Nanobody substitutions against an SRPBCC family protein

The target is an SRPBCC family protein from Bacillaceae.

Target sequence: MATLIVTDEIIIHAPLSKVWDVLIKSKYIREWDDLPDDFPEEVLDVGSEIIWDFPDGSFSKNTVVKAEEGKEMQIALYVSNWEVTPKLGEIIYSFEILMHGDGTRLRLRHGDFSLLSNGEDYQEASAKFSAIAKRKIKQLAENR

Starting nanobody, numbered sequentially along the chain: EVQLVESGGGLVQAGGSLRLSCVASGITDGLKMMAWYRQPPGNERDWVATIRPFILVYADSVKGRFTVSRDNAKNTLYLQMNSLEPEDTATYYCWDGRSKIWGQGTLVTVSS

This is the structural model for those sequences.
Amino acid sequence: MATLIVTDEIIIHAPLSKVWDVLIKSKYIREWDDLPDDFPEEVLDVGSEIIWDFPDGSFSKNTVVKAEEGKEMQIALYVSNWEVTPKLGEIIYSFEILMHGDGTRLRLRHGDFSLLSNGEDYQEASAKFSAIAKRKIKQLAENR
Amino acid sequence: EVQLVESGGGLVQAGGSLRLSCVASGITDGLKMMAWYRQPPGNERDWVATIRPFILVYADSVKGRFTVSRDNAKNTLYLQMNSLEPEDTATYYCWDGRSKIWGQGTLVTVSS
């Protein structure tokens, strides 16, 4: 069975608690990801929804489906105009953190994009963005 | 006061290539959710591609021929268009998802 999963990781010289804050607080997420200007929540938790409305009437929705403090956050992707729609929660962006000495290891795992008709495009884009996002998360967590 | 300015349009022969630019001003924290749309003469604006942190999605009609990229240091979104066809003739617009502002558009004409 073919899969299209992106994995990446980076060592961050900051405590787990600081890296966790960078992952869940909207003020940091605006730096390493994107949020609508009027997004109302300061801290994301399970059930938080990030919704983008497009001019053609379609939308995308990122839902936090897992947020285990100091361990892992998972965000489910839904796009209203997908030709083939995977089961709810089958397209996941996962951010896992683990202790690494006095610092933190951040692991990213995204997919499985093979469930989408254009999954290879998603895989390529996710890999490129993950390389950038992990460094921005590191910079924010290390207070740089 | 976000402003978007597209450039790079022009006349090109079928099979040719063009790269469009969308320079954003009034954005202080980098380019985020952005999209390209196009309006063929006499028709409605059609979606071309969307770029956001973990997602880059293309309309089926341009898949494999068009590539979106961005340079946050220059606040610029790009559309690389290869293997152009006469059906790609349109005014191309960029759109910012945060401010919901459109650019003025840049005309691309593809001749046989």

All structures and outcomes here are computed predictions, and none has been tested by experiment.

Q: In what direction, if any, would Leu56→Arg + Tyr58→Leu in the nanobody move predicted binding?

A: Downward. In the starting design, these CDR2 residues touch the target lightly, Leu56 at the helical residues Asp121, Tyr122 and Ala125, and Tyr58 at Asn118 and Asp121. The mutant has no reliable pose to inspect, and neither substitution can be blamed alone. The start remains the best design so far.

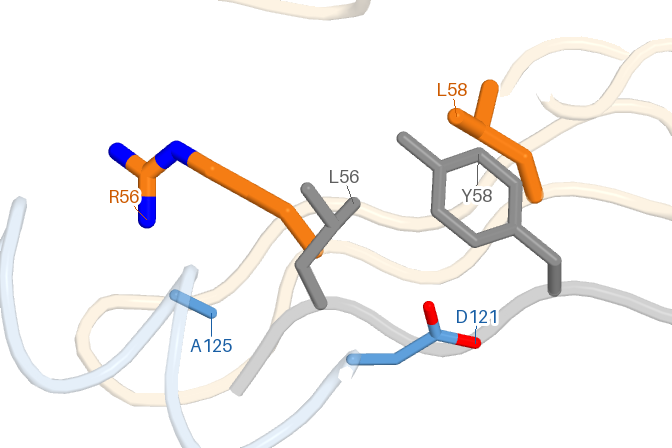
Leu56→Arg + Tyr58→Leu with target Asp121 and Ala125, showing old side chains in gray, new ones in orange and target residues in blue. These views use one predicted model apiece and draw its polar contacts as dashes; the text follows the consensus of the predictions, so the two can differ.

Q: Is predicted binding lost with Tyr58→Pro?

A: No, it's preserved. Proline rests against target Asp121, which the tyrosine only grazes, while nanobody Arg52 loses its hydrogen bond to target Ser60. An aromatic ring seems unnecessary at position 58, but with no gain, the substitution is not kept.

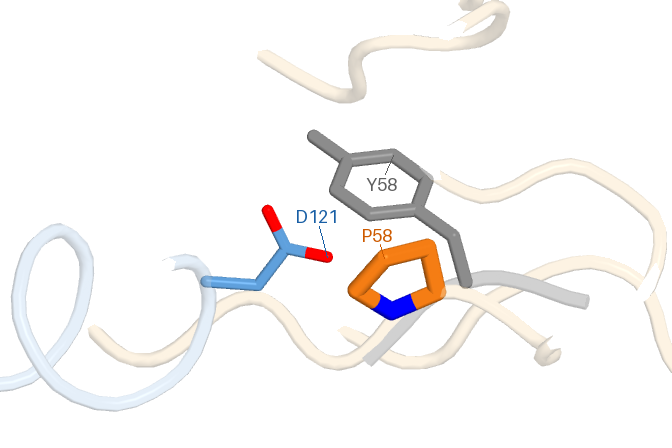
Tyr58→Pro with target Asp121.

Q: Is Asp29→Ser expected to be affinity-enhancing or affinity-reducing?

A: Expected to be neither. At this CDR1 position, aspartate and serine both just brush target Arg30. The negative charge probably contributes little from so slight a contact, and Asp29 stays.

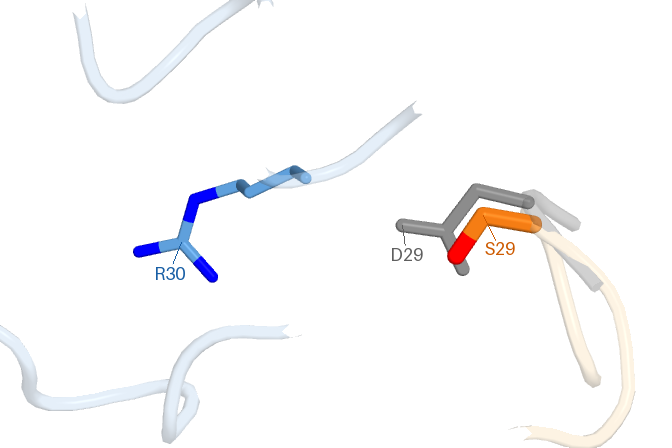
Asp29→Ser with target Arg30.

Q: Is Phe54→Arg + Leu56→Thr harmful or helpful?

A: Harmful, the model suggests. The nanobody's Phe54, in CDR2, nestles among target Tyr93, Phe95, His110 and Phe129, and its backbone hydrogen-bonds to Tyr93. The mutant cannot be placed with confidence and is discarded. A charged arginine plausibly suits that aromatic pocket poorly, but Leu56 also changes, so the cause is unresolved.

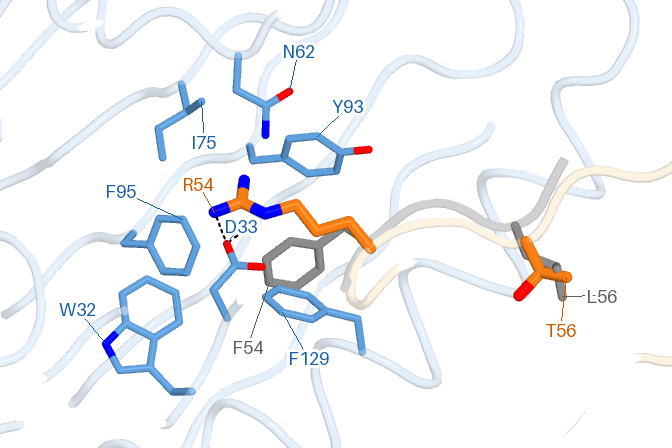
Phe54→Arg + Leu56→Thr with target Trp32, Asp33, Asn62, Ile75, Tyr93, Phe95 and Phe129.

Q: In what direction, if any, would Val57→Ala move predicted binding?

A: No direction; it stays put. Valine in CDR2 lies against target Tyr122, whereas the shorter alanine only skims Tyr122 and Asn118. That packing appears to count for little in this pose. Val57 is retained.

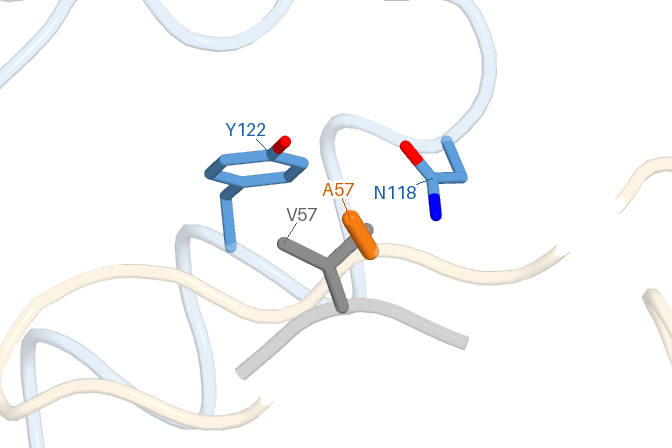
Val57→Ala with target Asn118 and Tyr122.

Q: Is predicted binding lost with Asp29→Tyr?

A: No, it holds about level. Tyrosine gives up the faint contact with target Arg30 and finds no lasting partner. Nearby, nanobody Lys32 gains a hydrogen bond to the backbone of target Glu31, without evident benefit. The mutant is set aside.

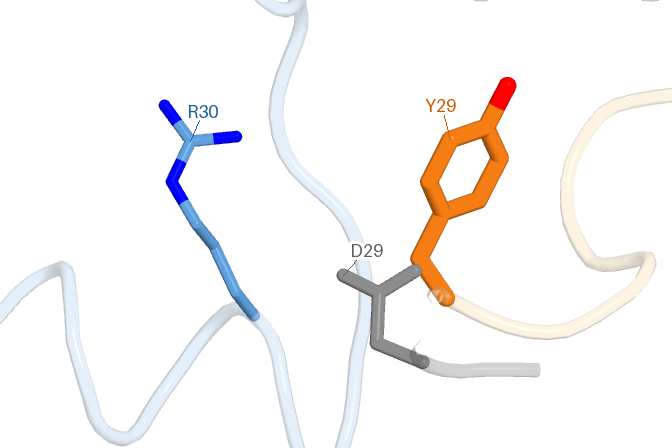
Asp29→Tyr with target Arg30.

Q: Is Pro53→Leu expected to be affinity-enhancing or affinity-reducing?

A: Expected to be neither. Leucine sits against target Asp33 and Phe129, just as this CDR2 proline does, and nanobody Arg52 loses its hydrogen bond to target Ser60. Proline's rigid ring seems dispensable, yet the larger side chain earns nothing and is not adopted.

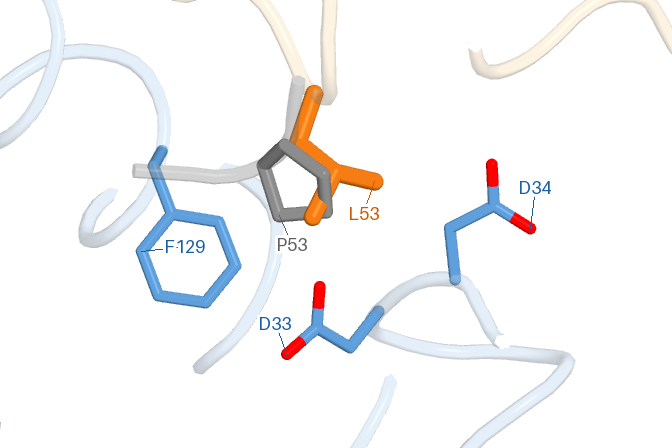
Pro53→Leu with target Asp33, Asp34 and Phe129.

Q: Is Asp29→Gly harmful or helpful?

A: Neither, by the prediction. Removing the side chain ends the glancing contact with target Arg30 at no apparent cost, as fits a position on the fringe of the interface. The starting design stands.

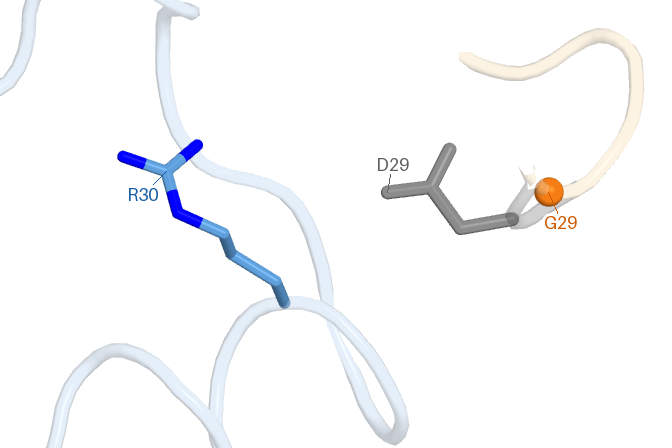
Asp29→Gly with target Arg30.

Q: In what direction, if any, would Leu56→His + Ser99→Asn move predicted binding?

A: Downward, and the mutant is dropped. Before the change, Leu56 grazes target Asp121, Tyr122 and Ala125, while Ser99 in CDR3 has no consistent contact. Afterward there is no trustworthy pose. Every mutant that makes position 56 more polar has fared worse, which suggests the leucine matters more than its light contacts imply. Each carries a second substitution, however, so this remains an inference.

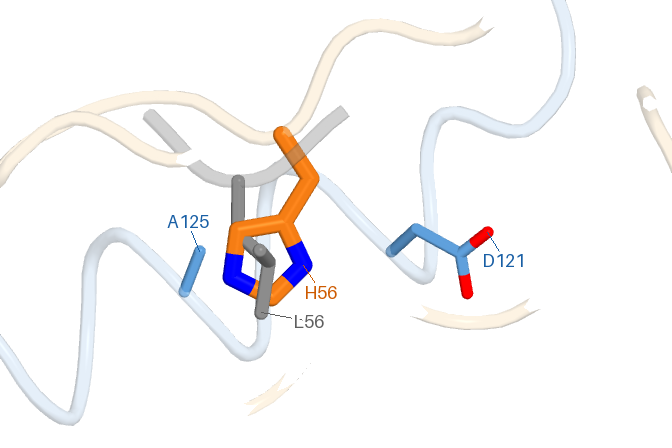
Leu56→His with target Asp121 and Ala125.

Q: Is predicted binding lost with Ile55→Val?

A: No, it's preserved. Isoleucine in CDR2 presses on target Leu77 and Tyr122, while valine makes no stable contact. The nanobody also loses the hydrogen bonds from Lys32 to the target's Asp33 backbone and from Arg52 to target Ser60, along with Arg98's packing on target Asp34. The contacts do not explain why this costs so little. Ile55 stays.

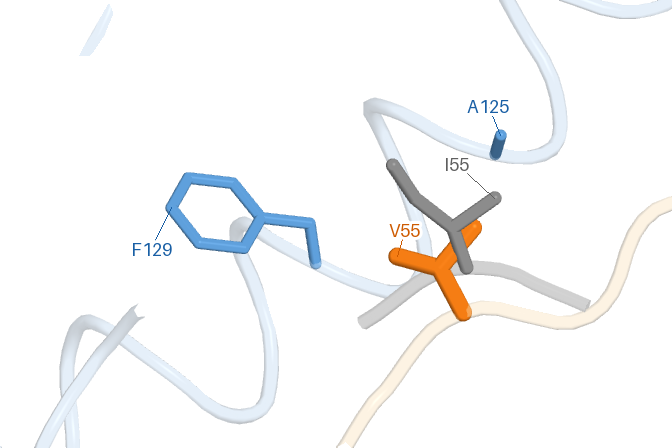
Ile55→Val with target Ala125 and Phe129, the old binder laid onto the new pose.

Q: Is Asp29→Thr expected to be affinity-enhancing or affinity-reducing?

A: Expected to be neither. Threonine loses the slight touch on target Arg30, and elsewhere nanobody Arg52 settles against target Trp52. Serine, tyrosine, glycine and threonine all fare about as well as aspartate, so this pose seems indifferent to position 29. Nothing is carried forward.

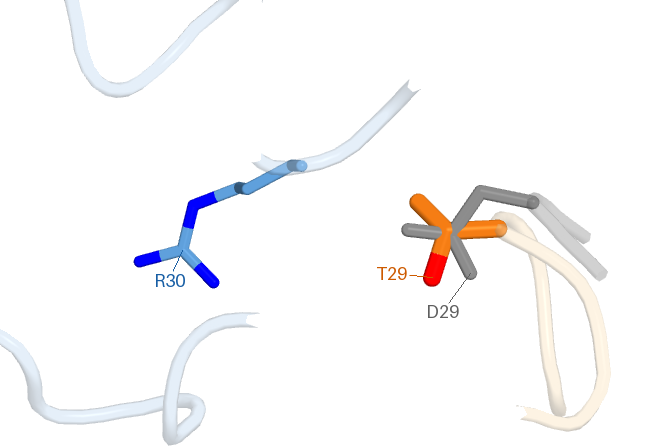
Asp29→Thr with target Arg30.

Q: Is Ser99→Arg harmful or helpful?

A: Neither, according to the model. Serine has no regular partner, and arginine only just reaches target Asp37. The charges are complementary, but the contact is presumably too marginal to matter, and Ser99 stays. This tolerance adds some suspicion to Leu56→His in the earlier pair, although asparagine at 99 is untested alone.

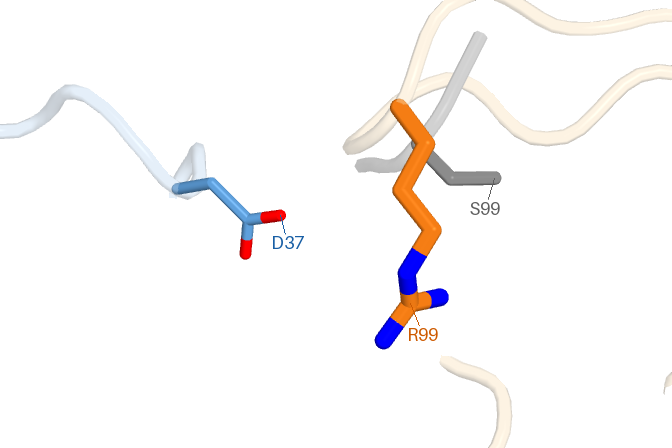
Ser99→Arg with target Asp37.

Q: In what direction, if any, would Gly97→Lys move predicted binding?

A: Sharply upward. Glycine in CDR3 scarcely meets target Trp52, whereas lysine packs against it and forms a salt bridge with target Asp37. A long hydrocarbon stem with a positive tip seems well matched to an aromatic ring beside an acidic loop.

The pose also shifts, so the gain may extend beyond these contacts. Framework Trp47 comes to rest on target Phe54 and Pro55, and nanobody Arg52 trades its hydrogen bond to target Ser60 for a salt bridge with target Asp33. Nanobody Lys32 and Ile55 lose their packing on target Asp34 and Tyr122, respectively. This mutant becomes the best design so far.

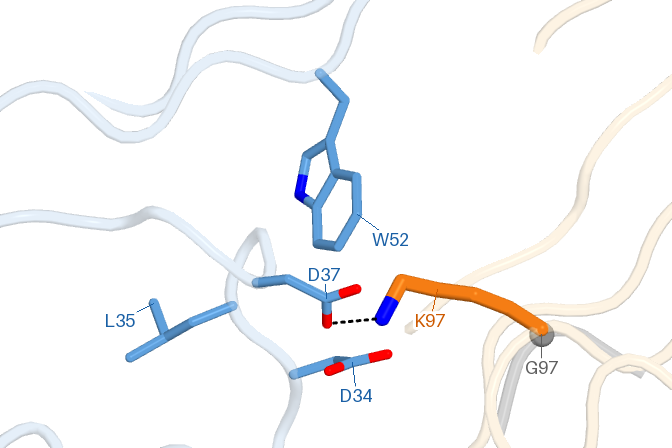
Gly97→Lys with target Asp34, Leu35, Asp37 and Trp52, the old binder laid onto the new pose.

Q: Is predicted binding lost when Leu31→Gln is added to the best design so far?

A: No, it's gained. Leucine in CDR1 lies against Phe129 and Ile132 on a target helix. Glutamine keeps that packing and adds a hydrogen bond to the backbone of target Trp32, so its amide likely helps by satisfying a polar group that leucine cannot.

Elsewhere, nanobody Lys32 packs on target Asp34 again, and the backbone of nanobody Met33 hydrogen-bonds to the same aspartate. The nanobody's Phe54 reaches target Leu77, while its Ile55 slips off target Ser60. Gln31 joins Lys97 in the best design so far.

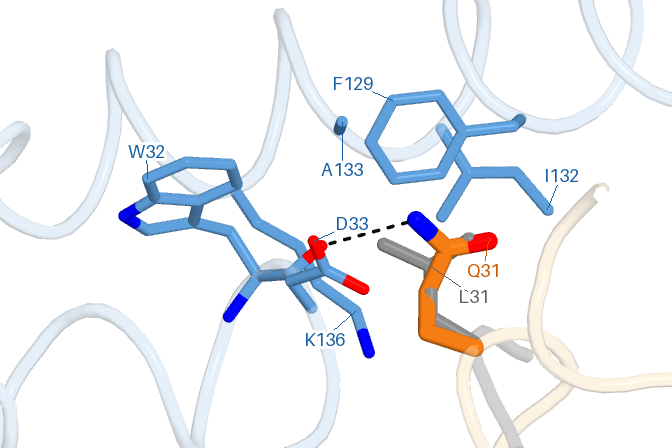
Leu31→Gln with target Trp32, Asp33, Phe129, Ile132, Ala133 and Lys136.

Q: Is Arg52→Val + Pro53→Gly expected to be affinity-enhancing or affinity-reducing?

A: Expected to be enhancing. In the best design so far, Arg52 in CDR2 leans on target Trp52, and Pro53 on target Asp34 and Phe129. Valine packs against both Trp52 and Asp34, while glycine only brushes target Asp33 and Phe129. Nanobody Gln31 gains packing on target Asp33, and framework Thr67 gains a hydrogen bond to target Asp121. A less bulky, more flexible loop may let the nanobody seat better, though neither substitution can be credited alone. Both are kept.

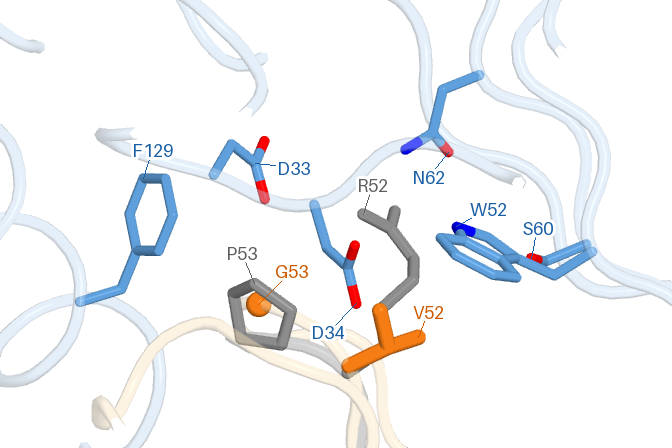
Arg52→Val + Pro53→Gly with target Asp33, Asp34, Trp52, Ser60, Asn62 and Phe129.

The best design overall carries Leu31→Gln + Arg52→Val + Pro53→Gly + Gly97→Lys. It is predicted to bind far better than the start, and its interface is modelled with confidence.

Final nanobody: EVQLVESGGGLVQAGGSLRLSCVASGITDGQKMMAWYRQPPGNERDWVATIVGFILVYADSVKGRFTVSRDNAKNTLYLQMNSLEPEDTATYYCWDKRSKIWGQGTLVTVSS

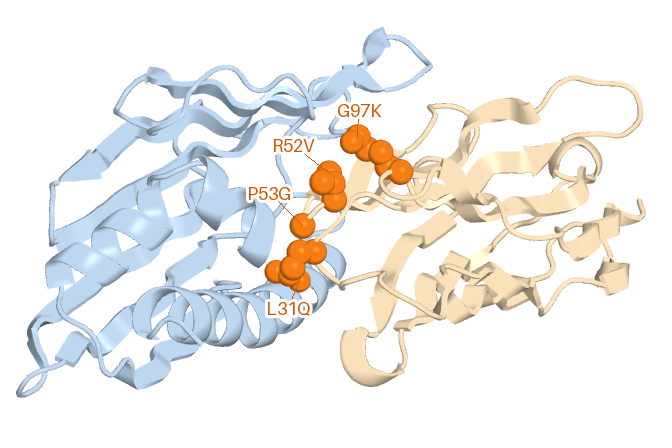
The whole final complex, with the target in pale blue, the binder in pale orange and side chains that differ from the start as orange spheres.

Against this target, the predictions most clearly favor a long, positive side chain at nanobody position 97, where lysine spans target Trp52 and Asp37. At 31 they favor glutamine, which packs on target Phe129 and Ile132 while hydrogen-bonding to the target backbone. Beside it, nanobody Lys32 and Met33 hold the target stretch from Arg30 to Asp34 through hydrogen bonds involving backbone atoms. At 52 and 53, the compact pairing of valine and glycine is preferred.

The final model also relies on hydrophobic side chains. The nanobody's Phe54 sits among target Tyr93, Phe113, Ala125, Ser126 and Phe129, its Leu56 lies on target Asp121 and Tyr122, and its Trp47 covers target Phe54, Pro55 and Asp56.

The predictions argue against polar or charged replacements at nanobody position 56 and arginine at 54, with the caution that these appear only in double mutants. Single substitutions at 29, 53, 55, 57, 58 and 99 bring no gain in the starting pose. That tolerance may not carry over to the final one, where nanobody Asp29, for example, forms a salt bridge with target Lys136.